User: The target is exodeoxyribonuclease III from Bacteroidota, possibly one domain of it: MKLISWNVNGIRAIAQKNFFEDFKNLNPDILCLQETKAQDGQVAETLTHVEGYYLYSNSAGRKGYSGTAILSKTEPLSVINNIGLADHDTEGRVICAEYEQFYLINVYVPIRGTT

The starting binder is a nanobody, numbered sequentially: QVQLQESGGGLVQAGSSLRLACAATGSFSNIYFTGWYRQAPGKQRGMVAIILSSGRTKYADSVKGRFTISRDNAKNTVYLQMNSLKPEDTATYYCHAAAYKRRGTAIVFRFYWGQGTQVTVSS

All structures and binding effects here are computed, not measured.

The first mutant carries R103M and R110N in CDR3. Arg103 bonds to the target's Glu75 and Leu77 backbone, and Arg110 rests on its Tyr54. True or false: this would cost some binding.

Model: True, binding is predicted to fall. Both new side chains only graze the target, and the binder's Lys101 loses its own salt bridge to target Glu75. The thinner contact probably explains it.

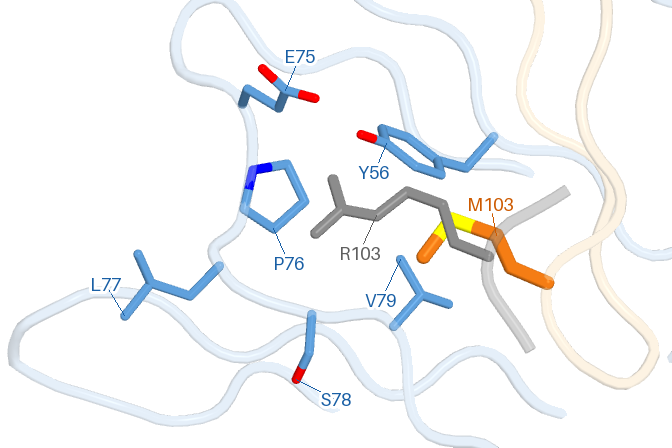
R103M near target Glu75 and Val79, with the old side chain gray, the new one orange and target residues blue. These views use one predicted model apiece and draw its polar contacts as dashes; the text follows the consensus of the predictions, so the two can differ.

User: Label F33D with K58D as gain, loss or neutral. Phe33 in CDR1 lies against target Glu45, and Lys58 in CDR2 forms a salt bridge with it.

Model: A large predicted loss, with no reliable placement of the binder. Two new negative charges beside that glutamate likely repel it.

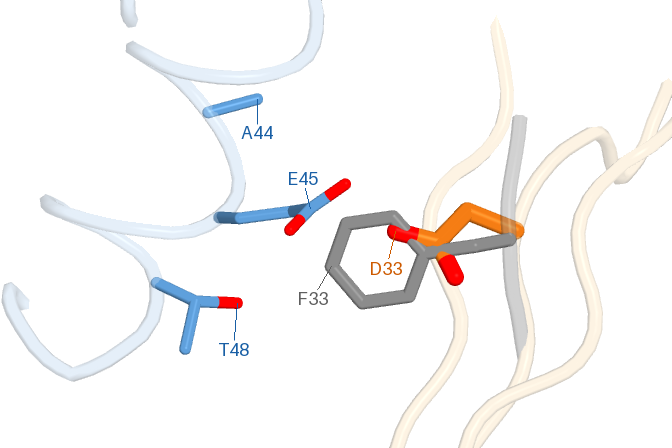
F33D overlaid on the earlier pose, near target Ala44, Glu45 and Thr48.

User: Might T105V with R110Y bind more poorly? Thr105 makes a backbone hydrogen bond to target Asn81, and Arg110 touches target Tyr54.

Model: Yes, poorer binding is expected. Val105 meets target Asn58, while Tyr110 keeps Tyr54 and hydrogen-bonds to Glu75. Losses elsewhere, including the binder's Lys101 salt bridge, may outweigh this.

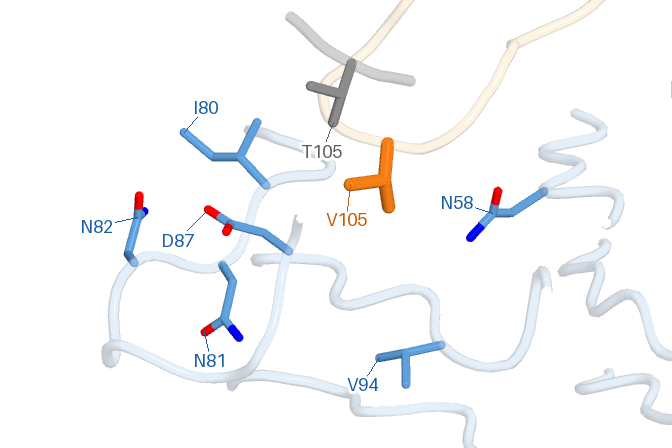
T105V near target Asn58 and Asn81.

User: Imagine L52Y with V108A. Leu52 in CDR2 has no steady contact, and Val108 in CDR3 touches target Tyr54 and Tyr56. How would affinity compare?

Model: Predicted affinity is higher, making this the best design so far. Tyr52 lies against target Glu45 and hydrogen-bonds to it, a plausible source of the gain. Ala108 keeps only Tyr56. The binder's Lys101 and Arg103 release target Glu75, so those salt bridges appear dispensable.

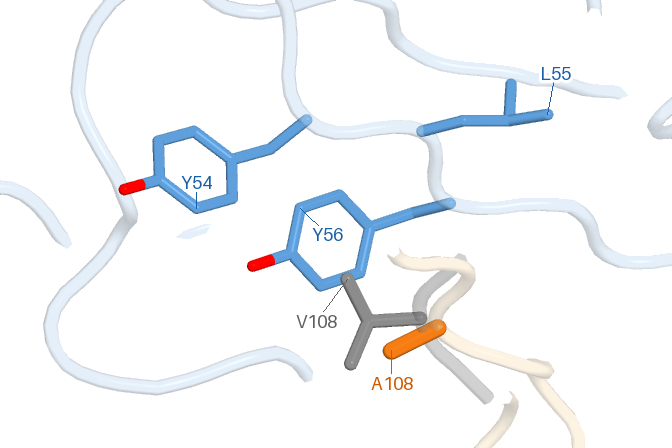
V108A near target Tyr54 and Tyr56.

User: Weaker or stronger: that design with A106T and F109M? In CDR3, Ala106 skims the target around Val79, while Phe109 covers target Asp40, Ala44 and Leu55.

Model: Neither, by prediction, so it is not kept. Thr106 reaches target Val79 and Ile95. Met109 preserves the ring's contacts and the backbone bond to Leu55, suggesting that a long nonpolar chain can stand in.

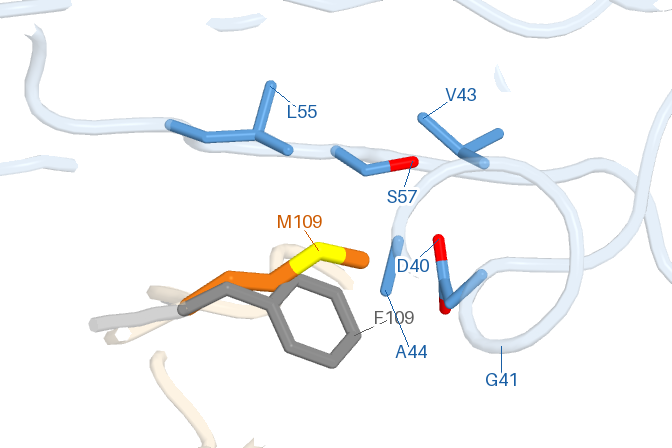
F109M near target Asp40, Ala44 and Leu55.

User: My colleague thinks I107L with F109E binds more poorly. Both original residues touch target Asp40, and Ile107 pairs backbones with target Ser57. Is that true?

Model: Yes, the predicted drop is large. Leu107 loses the backbone pairing, and Glu109 gives up target Ala44 while bringing negative charge close to Asp40. Either could hurt.

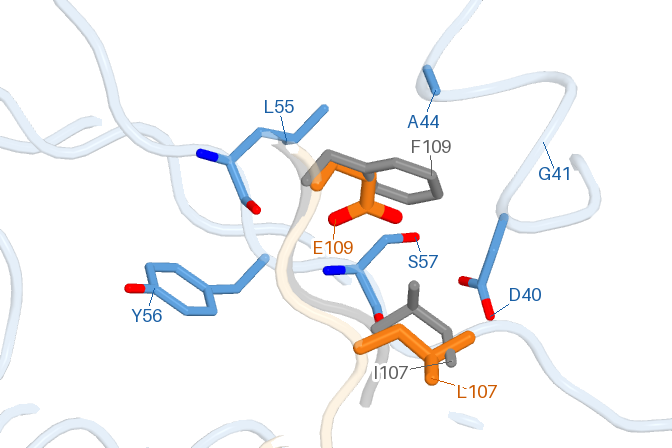
F109E and I107L near target Asp40, Leu55 and Ser57.

User: True or false: G104H with F109Y would cost binding. Gly104 brushes target Asn81, and Phe109 spans target Asp40, Ala44 and Leu55.

Model: True, much predicted binding is lost. His104 finds no stable partner, and Tyr109 keeps only Leu55. The hydroxyl may fit poorly, or replacing glycine may distort the loop, since the binder's Thr105 loses its hydrogen bonds.

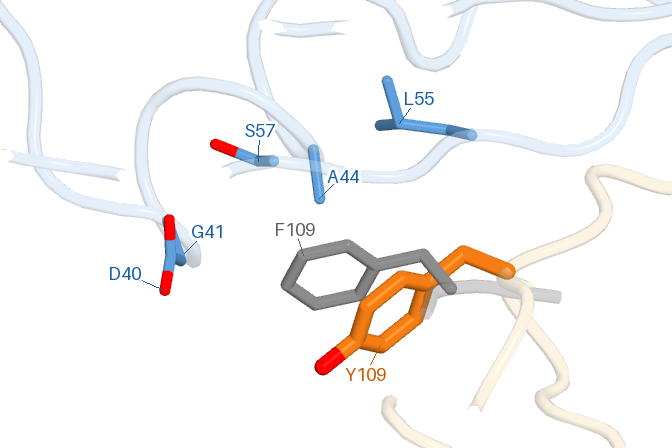
F109Y near target Asp40, Ala44 and Leu55.

User: Gain, loss or neutral for Y32R with I107F? Tyr32 in CDR1 touches target Gly41, and Ile107 contacts target Asp40 and Ser57.

Model: A predicted loss. Both replacements keep those contacts, and although the binder's Tyr52 stops leaning on target Glu45, the contacts offer no clear explanation.

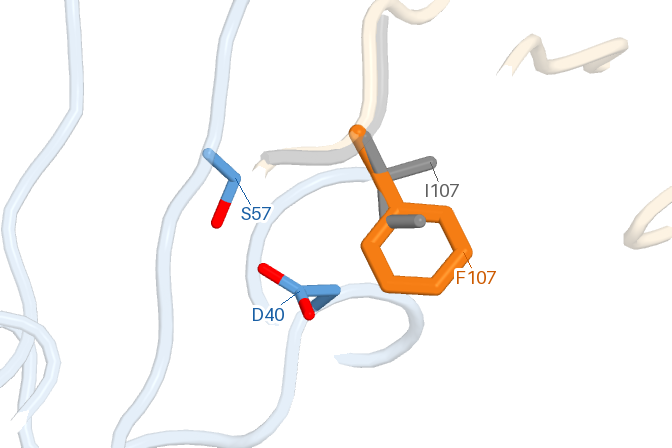
I107F near target Asp40 and Ser57.

User: Might Y52F with A108H bind more poorly? Tyr52 hydrogen-bonds to target Glu45, and Ala108 sits against target Tyr56.

Model: Yes, far poorer binding is expected. His108 adds a hydrogen bond to Tyr56, but Phe52, lacking the hydroxyl, hardly reaches Glu45. That lost bond is a likely cause, though histidine's bulk could contribute.

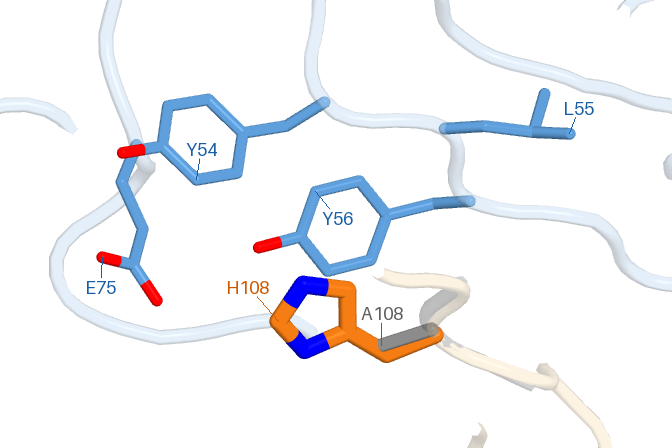
A108H near target Tyr54 and Tyr56.

User: Imagine I107T with F109K. The original residues touch target Asp40 and pair backbones with target Ser57 and Leu55, respectively. How would affinity compare?

Model: Predicted affinity is much lower, and no dependable pose emerges. Lysine might seem to suit Asp40, but this patch apparently prefers nonpolar cover.

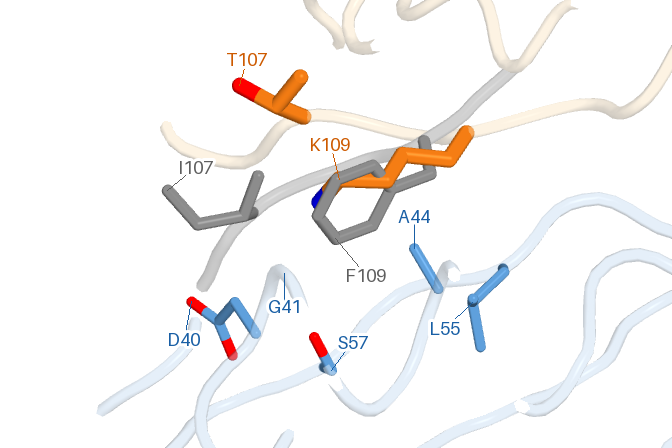
F109K and I107T near target Asp40, Ala44 and Leu55.

User: Weaker or stronger with A106I and I107V? Ala106 only skims target Ser57, Asn58, Val79 and Asn81, while Ile107 contacts target Asp40 and Ser57.

Model: Stronger in the model, and now the best design so far. Ile106 nestles among target Tyr56, Asn58, Val79, Ile80, Asn81 and Ile95, probably filling a partly hydrophobic hollow that alanine leaves open. Val107 keeps the earlier contacts, and the binder's Arg110 gains a salt bridge to target Glu75.

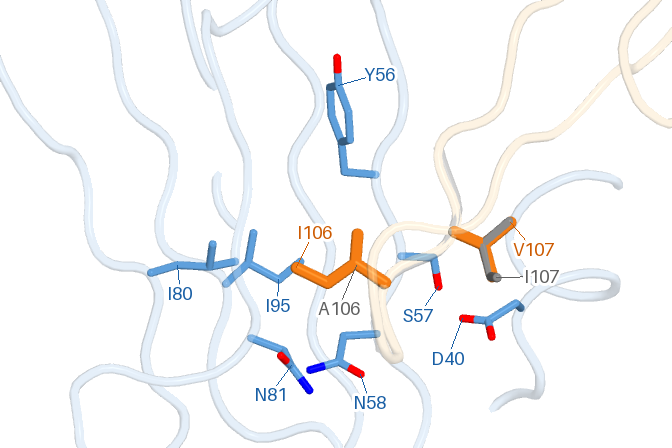
A106I and I107V near target Asp40, Tyr56, Ile80 and Ile95.

User: Ile106 now occupies that hollow, and Val107 touches target Asp40 and Ser57. Is my colleague right that I106M with V107I binds more poorly?

Model: Yes, and by a wide predicted margin. Met106 trades target Tyr56 for Ser57, and the binder's Thr105 loses its bond to target Asn58. Since earlier designs tolerate Ile107, methionine's unbranched shape is the likelier problem.

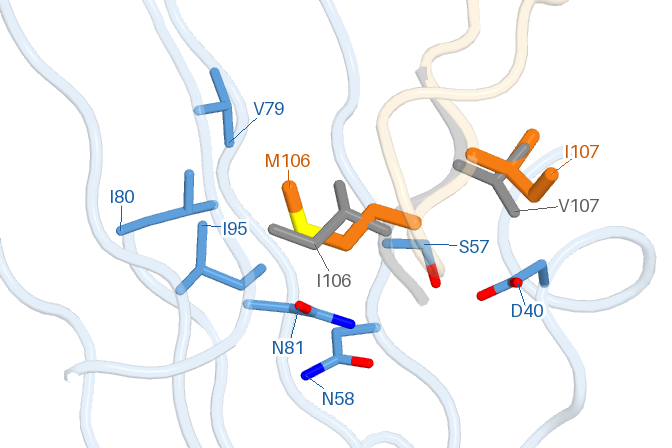
I106M and V107I near target Asp40, Asn58, Val79 and Ile95.

User: True or false: T105G with F111H would cost binding. In CDR3, Thr105 hydrogen-bonds to target Asn58 and Asn81, and Phe111 touches target Ala44, Thr48 and Leu55.

Model: False; predicted binding is retained, though the mutant is not adopted. Gly105 loses those bonds, while His111 keeps Ala44 and Thr48 and bonds to the Ala44 backbone. This bond and added contacts from the binder's framework Trp113 may compensate.

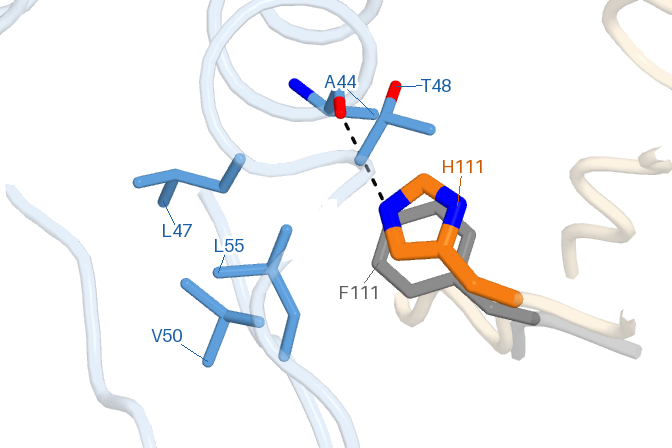
F111H near target Ala44, Thr48 and Leu55.

User: How would you label R110I with F111N? Arg110 engages target Tyr54 and Glu75, and Phe111 covers target Ala44, Thr48 and Leu55.

Model: A predicted loss. Ile110 has no lasting contact, and Asn111 merely brushes target Thr48 and Val50. Giving up both a salt bridge and a ring probably leaves too little grip.

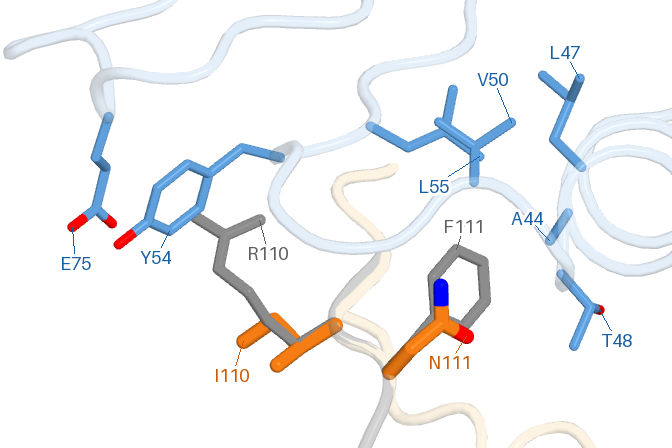
F111N and R110I near target Thr48, Tyr54 and Glu75.

User: Might F33K with V107Q bind more poorly? Phe33 rests on target Glu45, and Val107 contacts target Asp40 and Ser57.

Model: Yes, much poorer binding is expected. Gln107 keeps its contacts and Lys33 forms a salt bridge with Glu45, but the binder's Tyr52 loses that glutamate entirely. The new pairing may displace a more useful one.

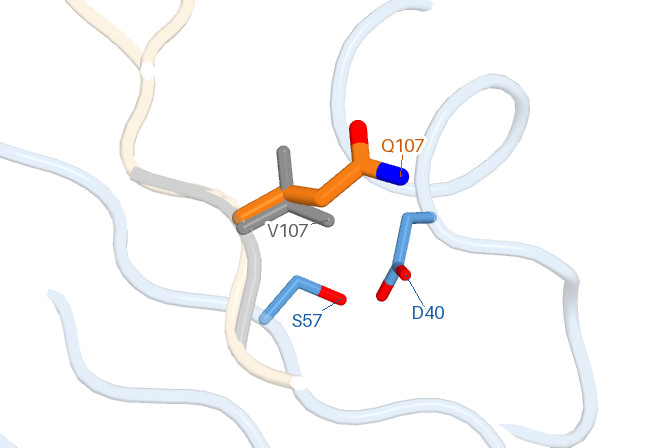
V107Q near target Asp40 and Ser57.

User: Imagine Y32E with R103Y. Tyr32 touches target Gly41, and Arg103 now lies against target Val79. How would affinity compare?

Model: Higher affinity is predicted, so this becomes the best design so far. Both contacts persist, and the binder's Phe33 also reaches target Ala44. Tyrosine may suit the nonpolar Val79 better, but the contacts explain little, and neither substitution can be credited alone.

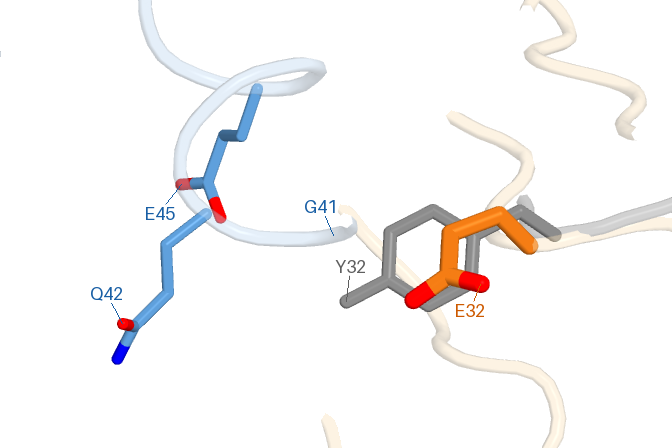
Y32E near target Gly41, Gln42 and Glu45.

User: Weaker or stronger with V107Y and F109L? Both original residues touch target Asp40, and Phe109 also covers target Ala44 and Leu55.

Model: Far weaker, by prediction. Tyr107 preserves its contacts, but Leu109 no longer reaches Asp40. Leucine may be too short, or tyrosine too bulky.

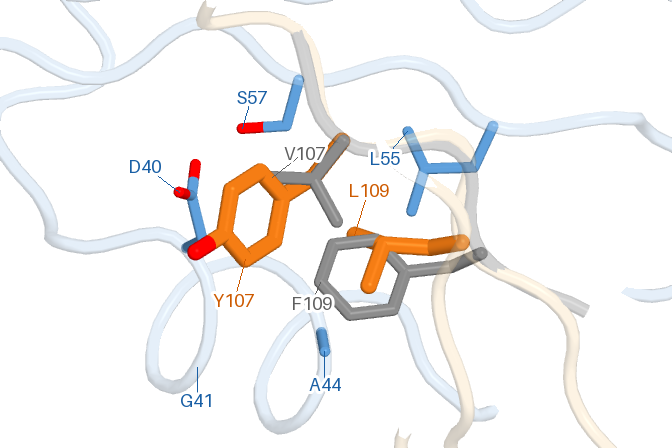
F109L and V107Y near target Asp40, Ala44 and Leu55.

User: Phe33 touches target Ala44 and Glu45, and Ile106 fills the hollow by target Val79. Does F33V with I106Y bind more poorly, as my colleague thinks?

Model: Yes, the predicted loss is large, and the binder finds no convincing position. Tyrosine may overfill the hollow, while valine may cover too little of the target's helix.

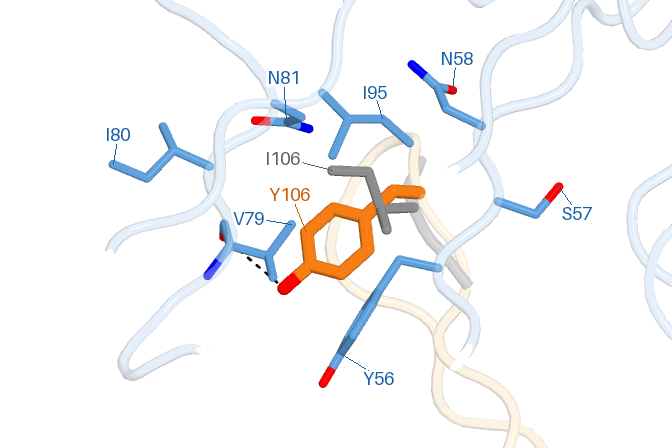
I106Y near target Tyr56, Val79 and Ile95.

User: Which design is best overall, and what does this target want?

Model: The best carries Y32E, L52Y, R103Y, A106I, I107V and V108A, with a confidently modelled interface and far better predicted binding than the start: QVQLQESGGGLVQAGSSLRLACAATGSFSNIEFTGWYRQAPGKQRGMVAIIYSSGRTKYADSVKGRFTISRDNAKNTVYLQMNSLKPEDTATYYCHAAAYKRYGTIVAFRFYWGQGTQVTVSS

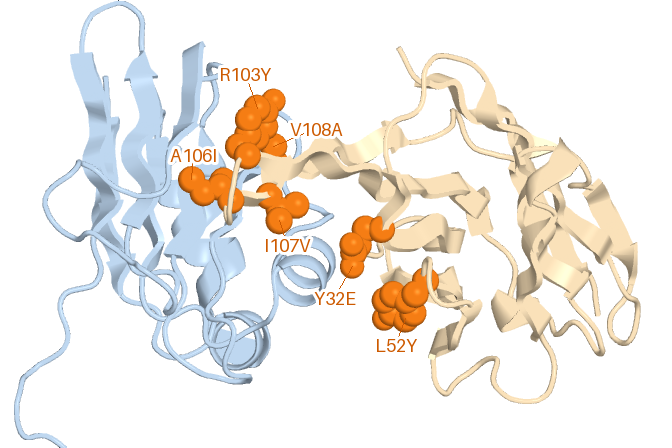
The final complex, with the target pale blue, the binder pale orange and the changed side chains as orange spheres.

The predictions favor a CDR3 whose backbone at 107 and 109 pairs with the target strand at Ser57 and Leu55. Along it they favor isoleucine in the hollow at 106, valine or isoleucine at 107, a small residue at 108, phenylalanine or perhaps methionine at 109, arginine at 110 and a ring at 111. Around target Glu45, they favor the binder's Phe33, Tyr52 and Lys58. Glu32 and Tyr103 are favored as a pair.

Since substitutions always come in twos, individual preferences remain inferences. The predictions argue against acids facing target Glu45, charged or polar side chains at 109, methionine or tyrosine at 106, rings at 107, and removing the ring at 33 or the hydroxyl at 52.